# Side-chain changes in a minibinder against bacterial NusG

The surface covered by the binder lay on the bacterial transcription termination/antitermination protein NusG, and comprised loops, parts of several strands and a stretch of helix. The binder was a 70-residue minibinder with two helices. All structures and outcomes described here were computed, and no affinity measurement supported them.

Target sequence: MKRWYVVQVYAGYEEAVKTDLLKRIQETGTEEKFGEILVPSARLKHFFAVDESQDEQLFPGYMLIQMEADPQAIKLVTSNSRVLRFLGGKTPIPLSQKEIDRVISQMKGEVVLPTEKIDFVVGSEVEIKDGPFAGFVGLIDKVDTEDERLTVMVSIFGRMTPVELGFNQVKR

Starting binder sequence: GEEEEESEAEEMVRRVFREQEEYLADLYEEVERGAGGDDEEAEEALKILKLAFLINRAMFRDAMRQLRRQ

Predicted structure:
């Protein structure tokens, strides 16, 4: 499943990195793992024209890549010498389409800061508070921020069993 | 009980995030106000601004994670 990721690059090299990535994706035959690659400041400048001081880059040194976050795809991106890192480091942070609807709704009222930080980290313990596994403690194996789902490994009769849960079905 | 007290660095990061989000909101409203029904350029700009909101939030979360680990 492809999601949007934020990649930090050396400022001023965003378009060069994009061109190189597109070429390498074609050369390695990995097109199915990638979608759009965007340099957001350059595209905003296109729409808001003329006053160069107002059209300066919003996010110099950042670009957006729609991709599957498997190790091969991540390595293809990070192998470019001008790519510094994915936001989130070893665990790239995907952007959530569900979150954008909340932001738009908030814009009609007031702009507010997100008060919720990312609470769920792979390898952390959580207690299941709801469902057939309520009361069990397990280790987070996967976090799907976009769908707000967790895969929690729970020991059941001595076997580690994956259980899928929503963020609201666990407590830390 | 009161939330954990923020450092000066955390407060600065929060302020920068708020200022950027307000700026993006102003741009979004400007594009939406000026858009016609079949304006492909406006639709593309709104898509980019939606992604910019998400970038700003992702950057905020990453910065706060790094500050709290130090």
């Amino acid at each position: 499943m492809k999601r949007w990721y934020v990649v930090q690059v050396y400022a001023g090299y965003e378009e060069a990195v994009k061109t190189d990535l597109l070429k390498r994706i074609q050369e390695t035959g990995t097109e199915e793992k990638f979608g759009e690659i965007l340099v957001p400041s350059a595209r905003l400048k296109h729409f808001f024209a003329v006053d160069e001081s107002q059209d300066e880059q919003l996010f110099p040194g950042y670009m957006l890549i729609q991709m599957e976050a498997d190790p091969q795809a991540i390595k293809l991106v990070t192998s470019n010498s001008r790519v510094l890192r994915f936001l989130g480091g070893k665990t790239p942070i995907p952007l959530s389409q569900k979150e954008i609807d909340r932001v738009i709704s908030q814009m009609k009222g007031e702009v507010v800061l997100p008060t919720e930080k990312i609470d769920f980290v792979v390898g952390s313990e959580v207690e299941i508070k709801d469902g057939p596994f309520a009361g069990f403690v397990g280790l987070i194996d996967k976090v799907d921020t976009e769908d707000e789902r967790l895969t929690v490994m729970v020991s059941i009769f001595g076997r580690m069993t994956p259980v899928e849960l929503g963020f609201n079905q666990v407590k830390r | 009980g009161e939330e954990e007290e923020e450092s000066e660095a955390e407060e600065m990061v929060r302020r920068v995030f708020r200022e950027q989000e307000e700026y993006l909101a102003d741009l979004y409203e400007e594009v939406e106000r000026g858009a016609g029904g079949d304006d492909e350029e406006a639709e593309e700009a709104l898509k980019i601004l939606k992604l910019a909101f998400l970038i700003n939030r992702a950057m905020f979360r990453d910065a706060m994670r790094q500050l709290r680990r130090q």

In each round, a script altered the running best, the most favorably predicted design up to that point. The starting design could not be placed on NusG with confidence.

## Round 1: p.Ala25Arg

The change p.Ala25Arg left predicted affinity about level with the start. It put a long, positive side chain in place of a methyl group in helix 1, but neither version had a reliable position on the target from which to read contacts. The starting design was retained.

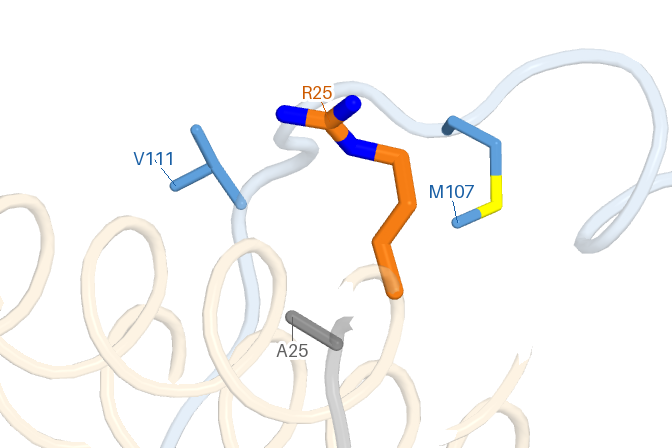
The p.Ala25Arg change near target Met107 and Val111, with the old side chain gray, the new one orange and target residues blue. Each close-up shows one of several predicted models, with close polar atoms joined by dashes; a bond that most other predictions lack is treated as absent in the text.

## Round 2: p.Glu21Met

For p.Glu21Met, the computed verdict on binding was neutral. Exchanging an acid in helix 1 for a flexible, nonpolar side chain left the binder's placement unresolved, and the change was dropped.

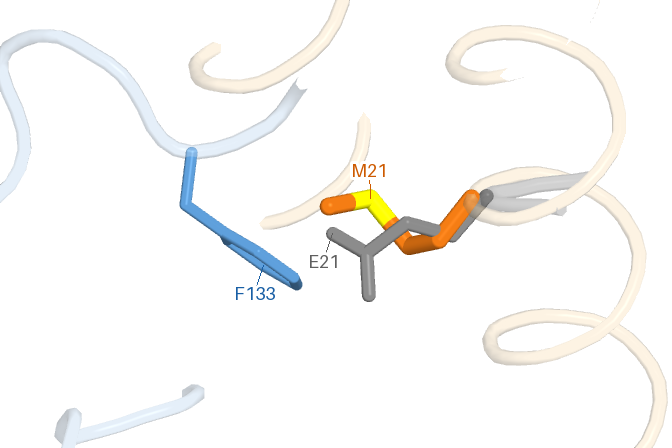
The p.Glu21Met change near target Phe133, with the old binder overlaid on the new pose.

## Round 3: p.Arg18Glu

Relative to the running best, p.Arg18Glu gave a roughly equivalent predicted binder. This charge reversal in helix 1 produced no dependable binding geometry and was not kept.

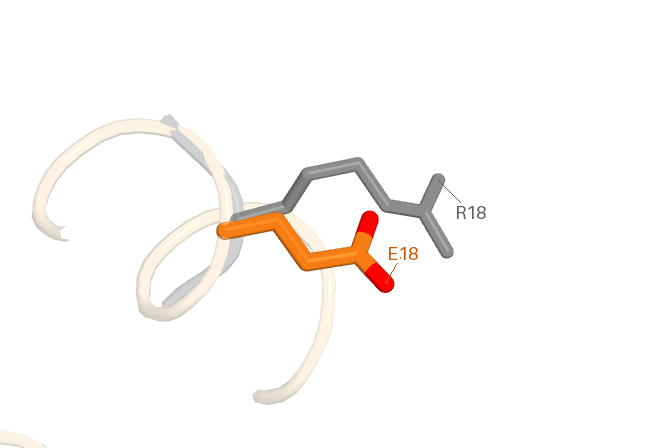
The p.Arg18Glu change, with the binders overlaid and no target residue near enough to draw.

## Round 4: p.Glu21Trp and p.Ile48Asp

Together, p.Glu21Trp and p.Ile48Asp were predicted to leave affinity much as it was. Helix 1 acquired a large aromatic ring, while helix 2 traded a hydrophobic side chain for an acid. The pose remained uncertain, and neither change was carried forward.

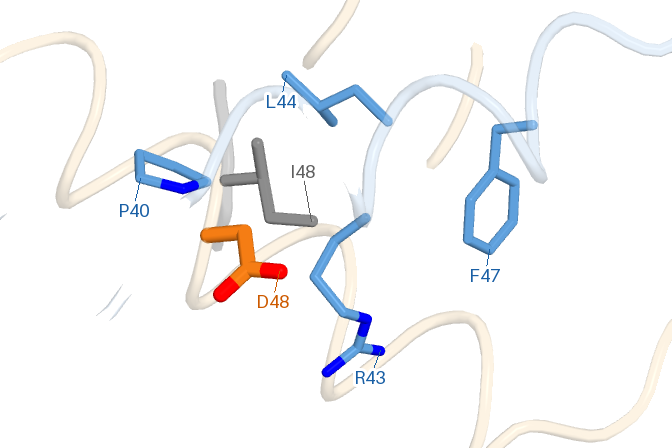
The p.Ile48Asp change with target Pro40, Arg43, Leu44 and Phe47.

## Round 5: p.Ile55Arg and p.Arg68Lys

With p.Ile55Arg and p.Arg68Lys, predicted binding moved downward. Both lay in helix 2, where replacing a hydrophobic residue with a charged one was chemically more drastic than exchanging two basic residues. Without a trustworthy pose or separate variants, however, the loss could not be assigned to either. The starting design stood.

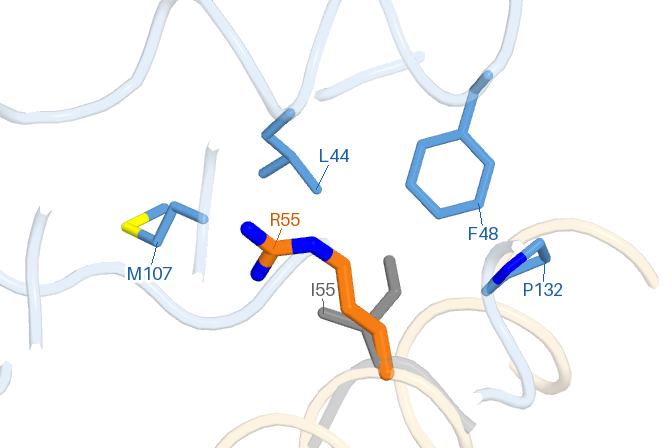
The p.Ile55Arg change in overlaid binders, with target Leu44, Phe48, Met107 and Pro132.

## Round 6: p.Phe53Arg

The change p.Phe53Arg was modelled as probably neutral. Substituting a positive group for an aromatic ring in helix 2 yielded no interface firm enough to interpret, and phenylalanine stayed.

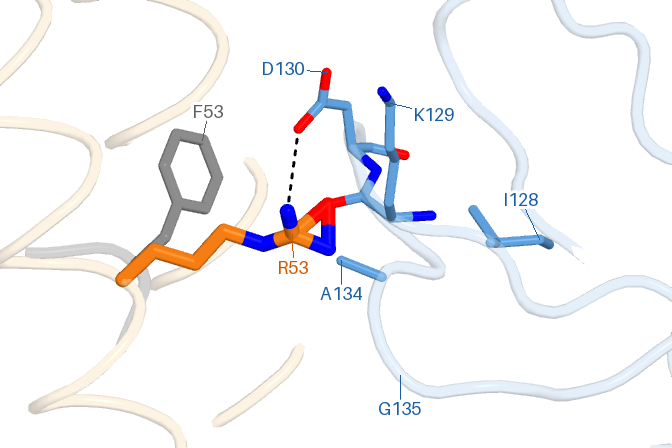
The p.Phe53Arg change in overlaid binders, near target Ile128, Lys129, Asp130, Ala134 and Gly135.

## Round 7: p.Glu43Arg and p.Ile48Asn

The pair p.Glu43Arg and p.Ile48Asn raised predicted affinity and gave a new running best. The binder now had a defined pose, in which Asn48 of helix 2 lay against target Ser41 and Ala42 and hydrogen-bonded to the Ser41 backbone. An amide can satisfy an exposed loop backbone as isoleucine cannot, which may have helped.

Aspartate at this position had brought no gain in round 4, so polarity alone seemed insufficient, although its companion change differed. Binder Arg43 made no consistent target contact, but its charge reversal could still have contributed, and the credit remained with the pair.

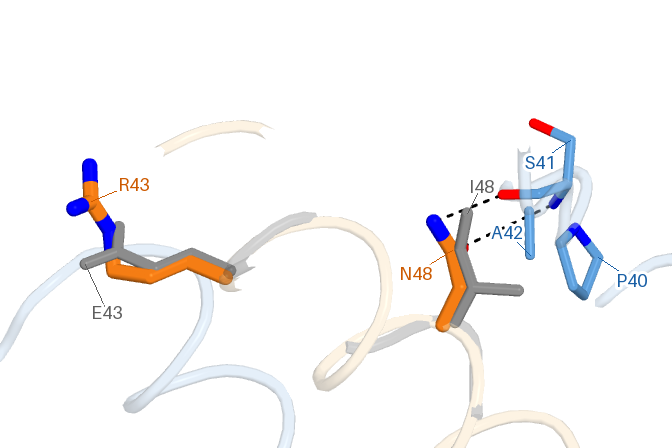
The p.Ile48Asn and p.Glu43Arg changes in overlaid binders, with target Pro40, Ser41 and Ala42.

## Round 8: p.Ala45Thr

For p.Ala45Thr, the computed verdict was favorable, and the change was kept. Alanine in helix 2 had only grazed target Leu44 and Phe47, whereas threonine rested against Phe47 and Phe48. Its branched side chain plausibly reached these rings better.

Elsewhere, binder Gln20 and Tyr23 engaged target Gln57, and binder Val31 met target Phe48. Some contacts disappeared, including the hydrogen bond from binder Asn48, so the gain may have reflected a broader adjustment.

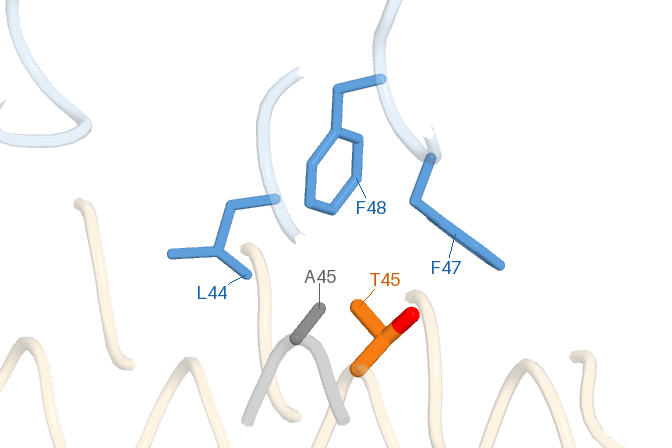
The p.Ala45Thr change with target Leu44, Phe47 and Phe48.

## Round 9: p.Glu44Met

Relative to the running best, p.Glu44Met made a poorer predicted binder. Glutamate in helix 2 had lain against target Arg43, whereas methionine found no stable partner. The pose shifted, bringing binder Phe53 onto target Val103 and Met107 but separating binder Gln20 and Tyr23 from target Gln57. An acid may have better suited the neighboring positive charge, and Glu44 was retained.

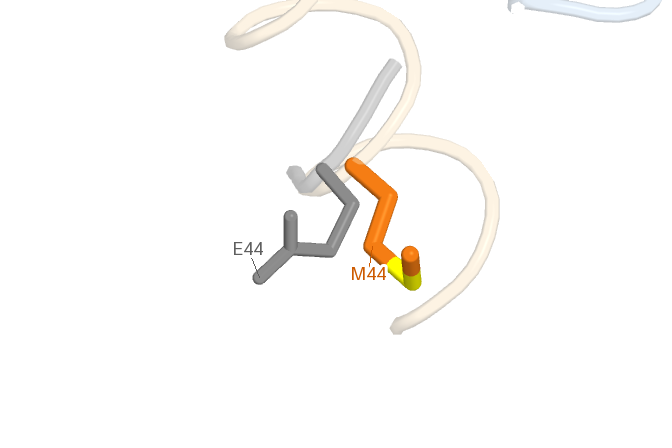
The p.Glu44Met change in overlaid binders, with no target residue close enough to show.

## Round 10: p.Lys50Gln

Compared with the running best, p.Lys50Gln was predicted to preserve affinity. Glutamine kept this helix 2 position against target Val103 but lost lysine's hydrogen bond to target Gln106. Contacts elsewhere were gained at target His46, Phe47 and Phe48 and lost at Gln57 and Phe59, perhaps cancelling out. The change was not adopted.

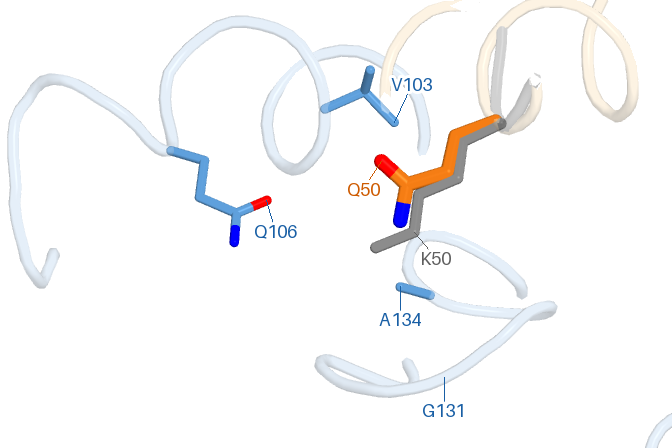
The p.Lys50Gln change in overlaid binders, with target Val103, Gln106, Gly131 and Ala134.

## Round 11: p.Lys47Leu and p.Gln66Arg

With p.Lys47Leu and p.Gln66Arg, both in helix 2, predicted binding moved upward, and the pair was carried forward. Leucine gave up lysine's hydrogen bonds to the backbone of target Gln106 and Met107 but still packed against both, possibly avoiding the cost of burying a charge. Binder Gln66 had scarcely reached target Arg85, and arginine now placed a like charge near it, which did not explain an improvement.

The pose also shifted, drawing binder Phe17 and Arg18 onto target Phe157 while contacts with target Gln57 lapsed. Neither change was tested alone.

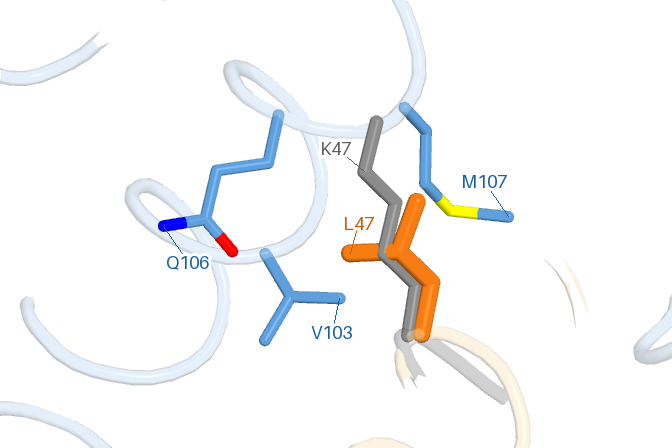
The p.Lys47Leu change in overlaid binders, with target Val103, Gln106 and Met107.

## Round 12: p.Val31Ile and p.Leu54Phe

The design carrying p.Val31Ile and p.Leu54Phe was modelled as probably a worse binder and was discarded. In helix 1, isoleucine reached target Phe47 and Phe48, where valine had lacked a persistent contact. In helix 2, phenylalanine kept leucine's contacts with target Glu99 and Ile100 but exchanged Leu95 for Val103.

Binder Phe17 and Arg18 also lost their hold on target Phe157. The added bulk may have disturbed the seating of the helices, although either change could have been responsible.

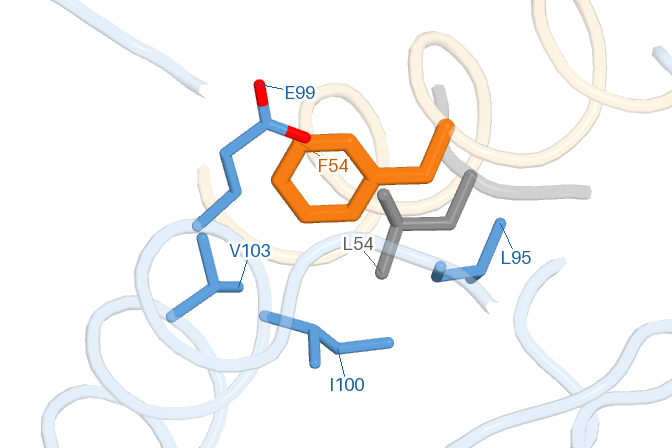
The p.Leu54Phe change with target Leu95, Glu99, Ile100 and Val103.

## Round 13: p.Val31Ala

After p.Val31Ala, predicted affinity was essentially flat. The smaller helix 1 residue touched target Phe47, while binder Leu51 parted from target Pro40. Valine's branching thus appeared dispensable here, but removing it offered no advantage, and the running best was unchanged.

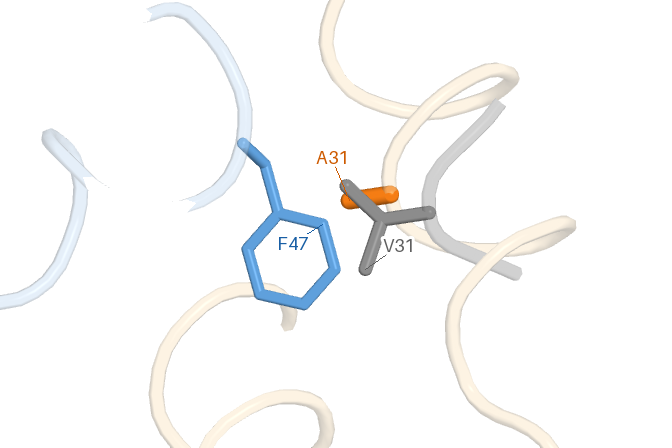
The p.Val31Ala change beside target Phe47.

## Round 14: p.Arg57Lys and p.Asp62Gln

For p.Arg57Lys with p.Asp62Gln, the computed verdict was strongly unfavorable, and both helix 2 changes were rejected. Lysine preserved the salt bridge to target Glu99, but lost arginine's hydrogen bonds to the backbone of target Pro132 and Ala134 and its packing against Phe136. Glutamine kept the contacts with target Leu87 and the Gly88 backbone and reached Ile93, but forfeited aspartate's salt bridge to target Arg85.

The large decline could therefore have reflected the loss of arginine's flat, hydrogen-bonding guanidinium group, the loss of the negative charge, or both. Packing elsewhere also suffered, including that of binder Ile55 on target Tyr62.

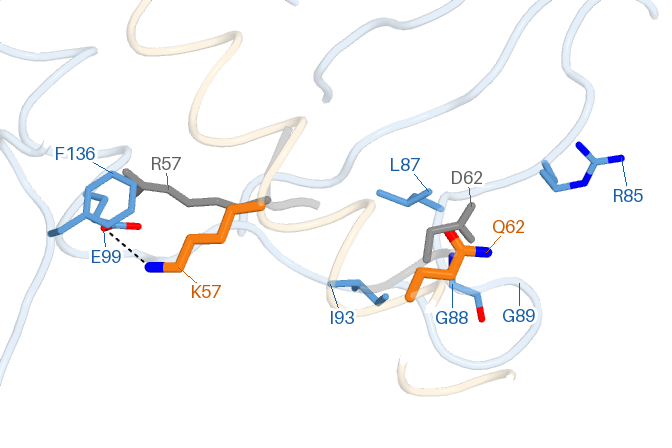
The p.Asp62Gln and p.Arg57Lys changes, with target residues including Arg85, Leu87, Gly88, Glu99 and Phe136.

## Round 15: p.Ala52Phe

Relative to the running best, p.Ala52Phe made a better predicted binder and was kept. Alanine in helix 2 had contacted only target Phe59, whereas phenylalanine also reached Pro40, Ser41 and Leu58. The ring probably filled a largely nonpolar space that a methyl group had left open. Binder Leu27 additionally met target Leu58, and binder Glu41 met target His46.

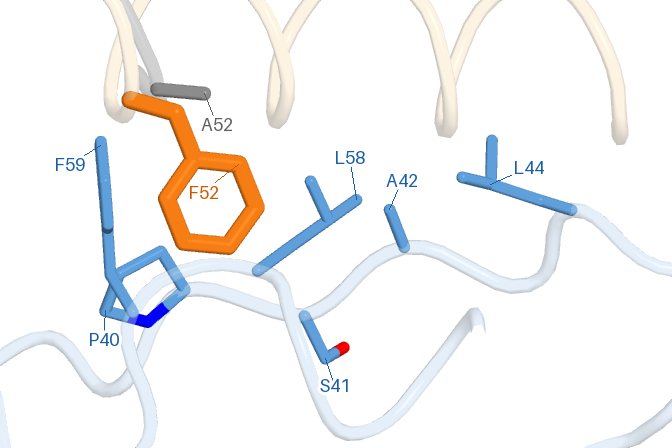
The p.Ala52Phe change with target Pro40, Ser41, Ala42, Leu44, Leu58 and Phe59.

## The resulting design and the preferences of the site

The best design overall emerged from round 15 and combined p.Glu43Arg, p.Ala45Thr, p.Lys47Leu, p.Ile48Asn, p.Ala52Phe and p.Gln66Arg. It was predicted to bind far better than the start, with a confidently modelled interface.

Final binder sequence: GEEEEESEAEEMVRRVFREQEEYLADLYEEVERGAGGDDEEARETLLNLKLFFLINRAMFRDAMRRLRRQ

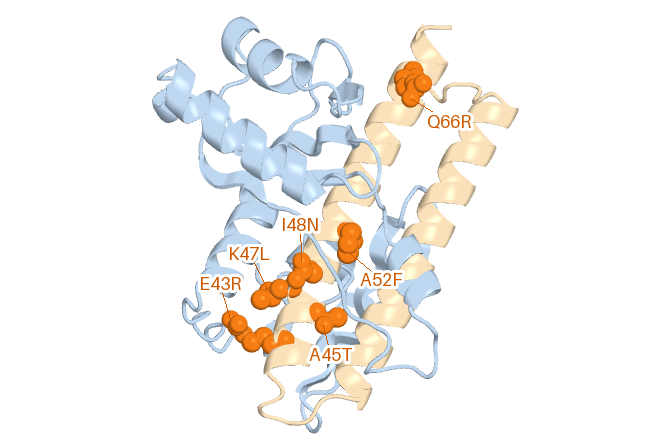
The final complex, with NusG pale blue, the binder pale orange and side chains differing from the start as orange spheres.

The predictions favored a hydrophobic face along helix 2. The clearest evidence came from isolated changes: an aromatic ring at binder position 52, beside target Leu58 and Phe59, and threonine at position 45, against target Phe47. Binder Leu47, Leu51, Leu54, Ile55 and Met59 extended this face across target Tyr62, Leu64, Ile100, Val103 and Met107. From helix 1, Phe17 covered target Phe157, and Leu27 covered target Leu44, Phe48 and Leu58.

Around this core, the favored design held specific polar groups: an amide at binder position 48 for the target Ser41 backbone, arginine at 57 for target Glu99 and the Ala134 backbone, and aspartate at 62 for target Arg85. The predictions argued against methionine in place of binder Glu44. They also disfavored three pairs whose members were not separated: p.Ile55Arg with p.Arg68Lys, the bulkier p.Val31Ile with p.Leu54Phe and, most strongly, p.Arg57Lys with p.Asp62Gln.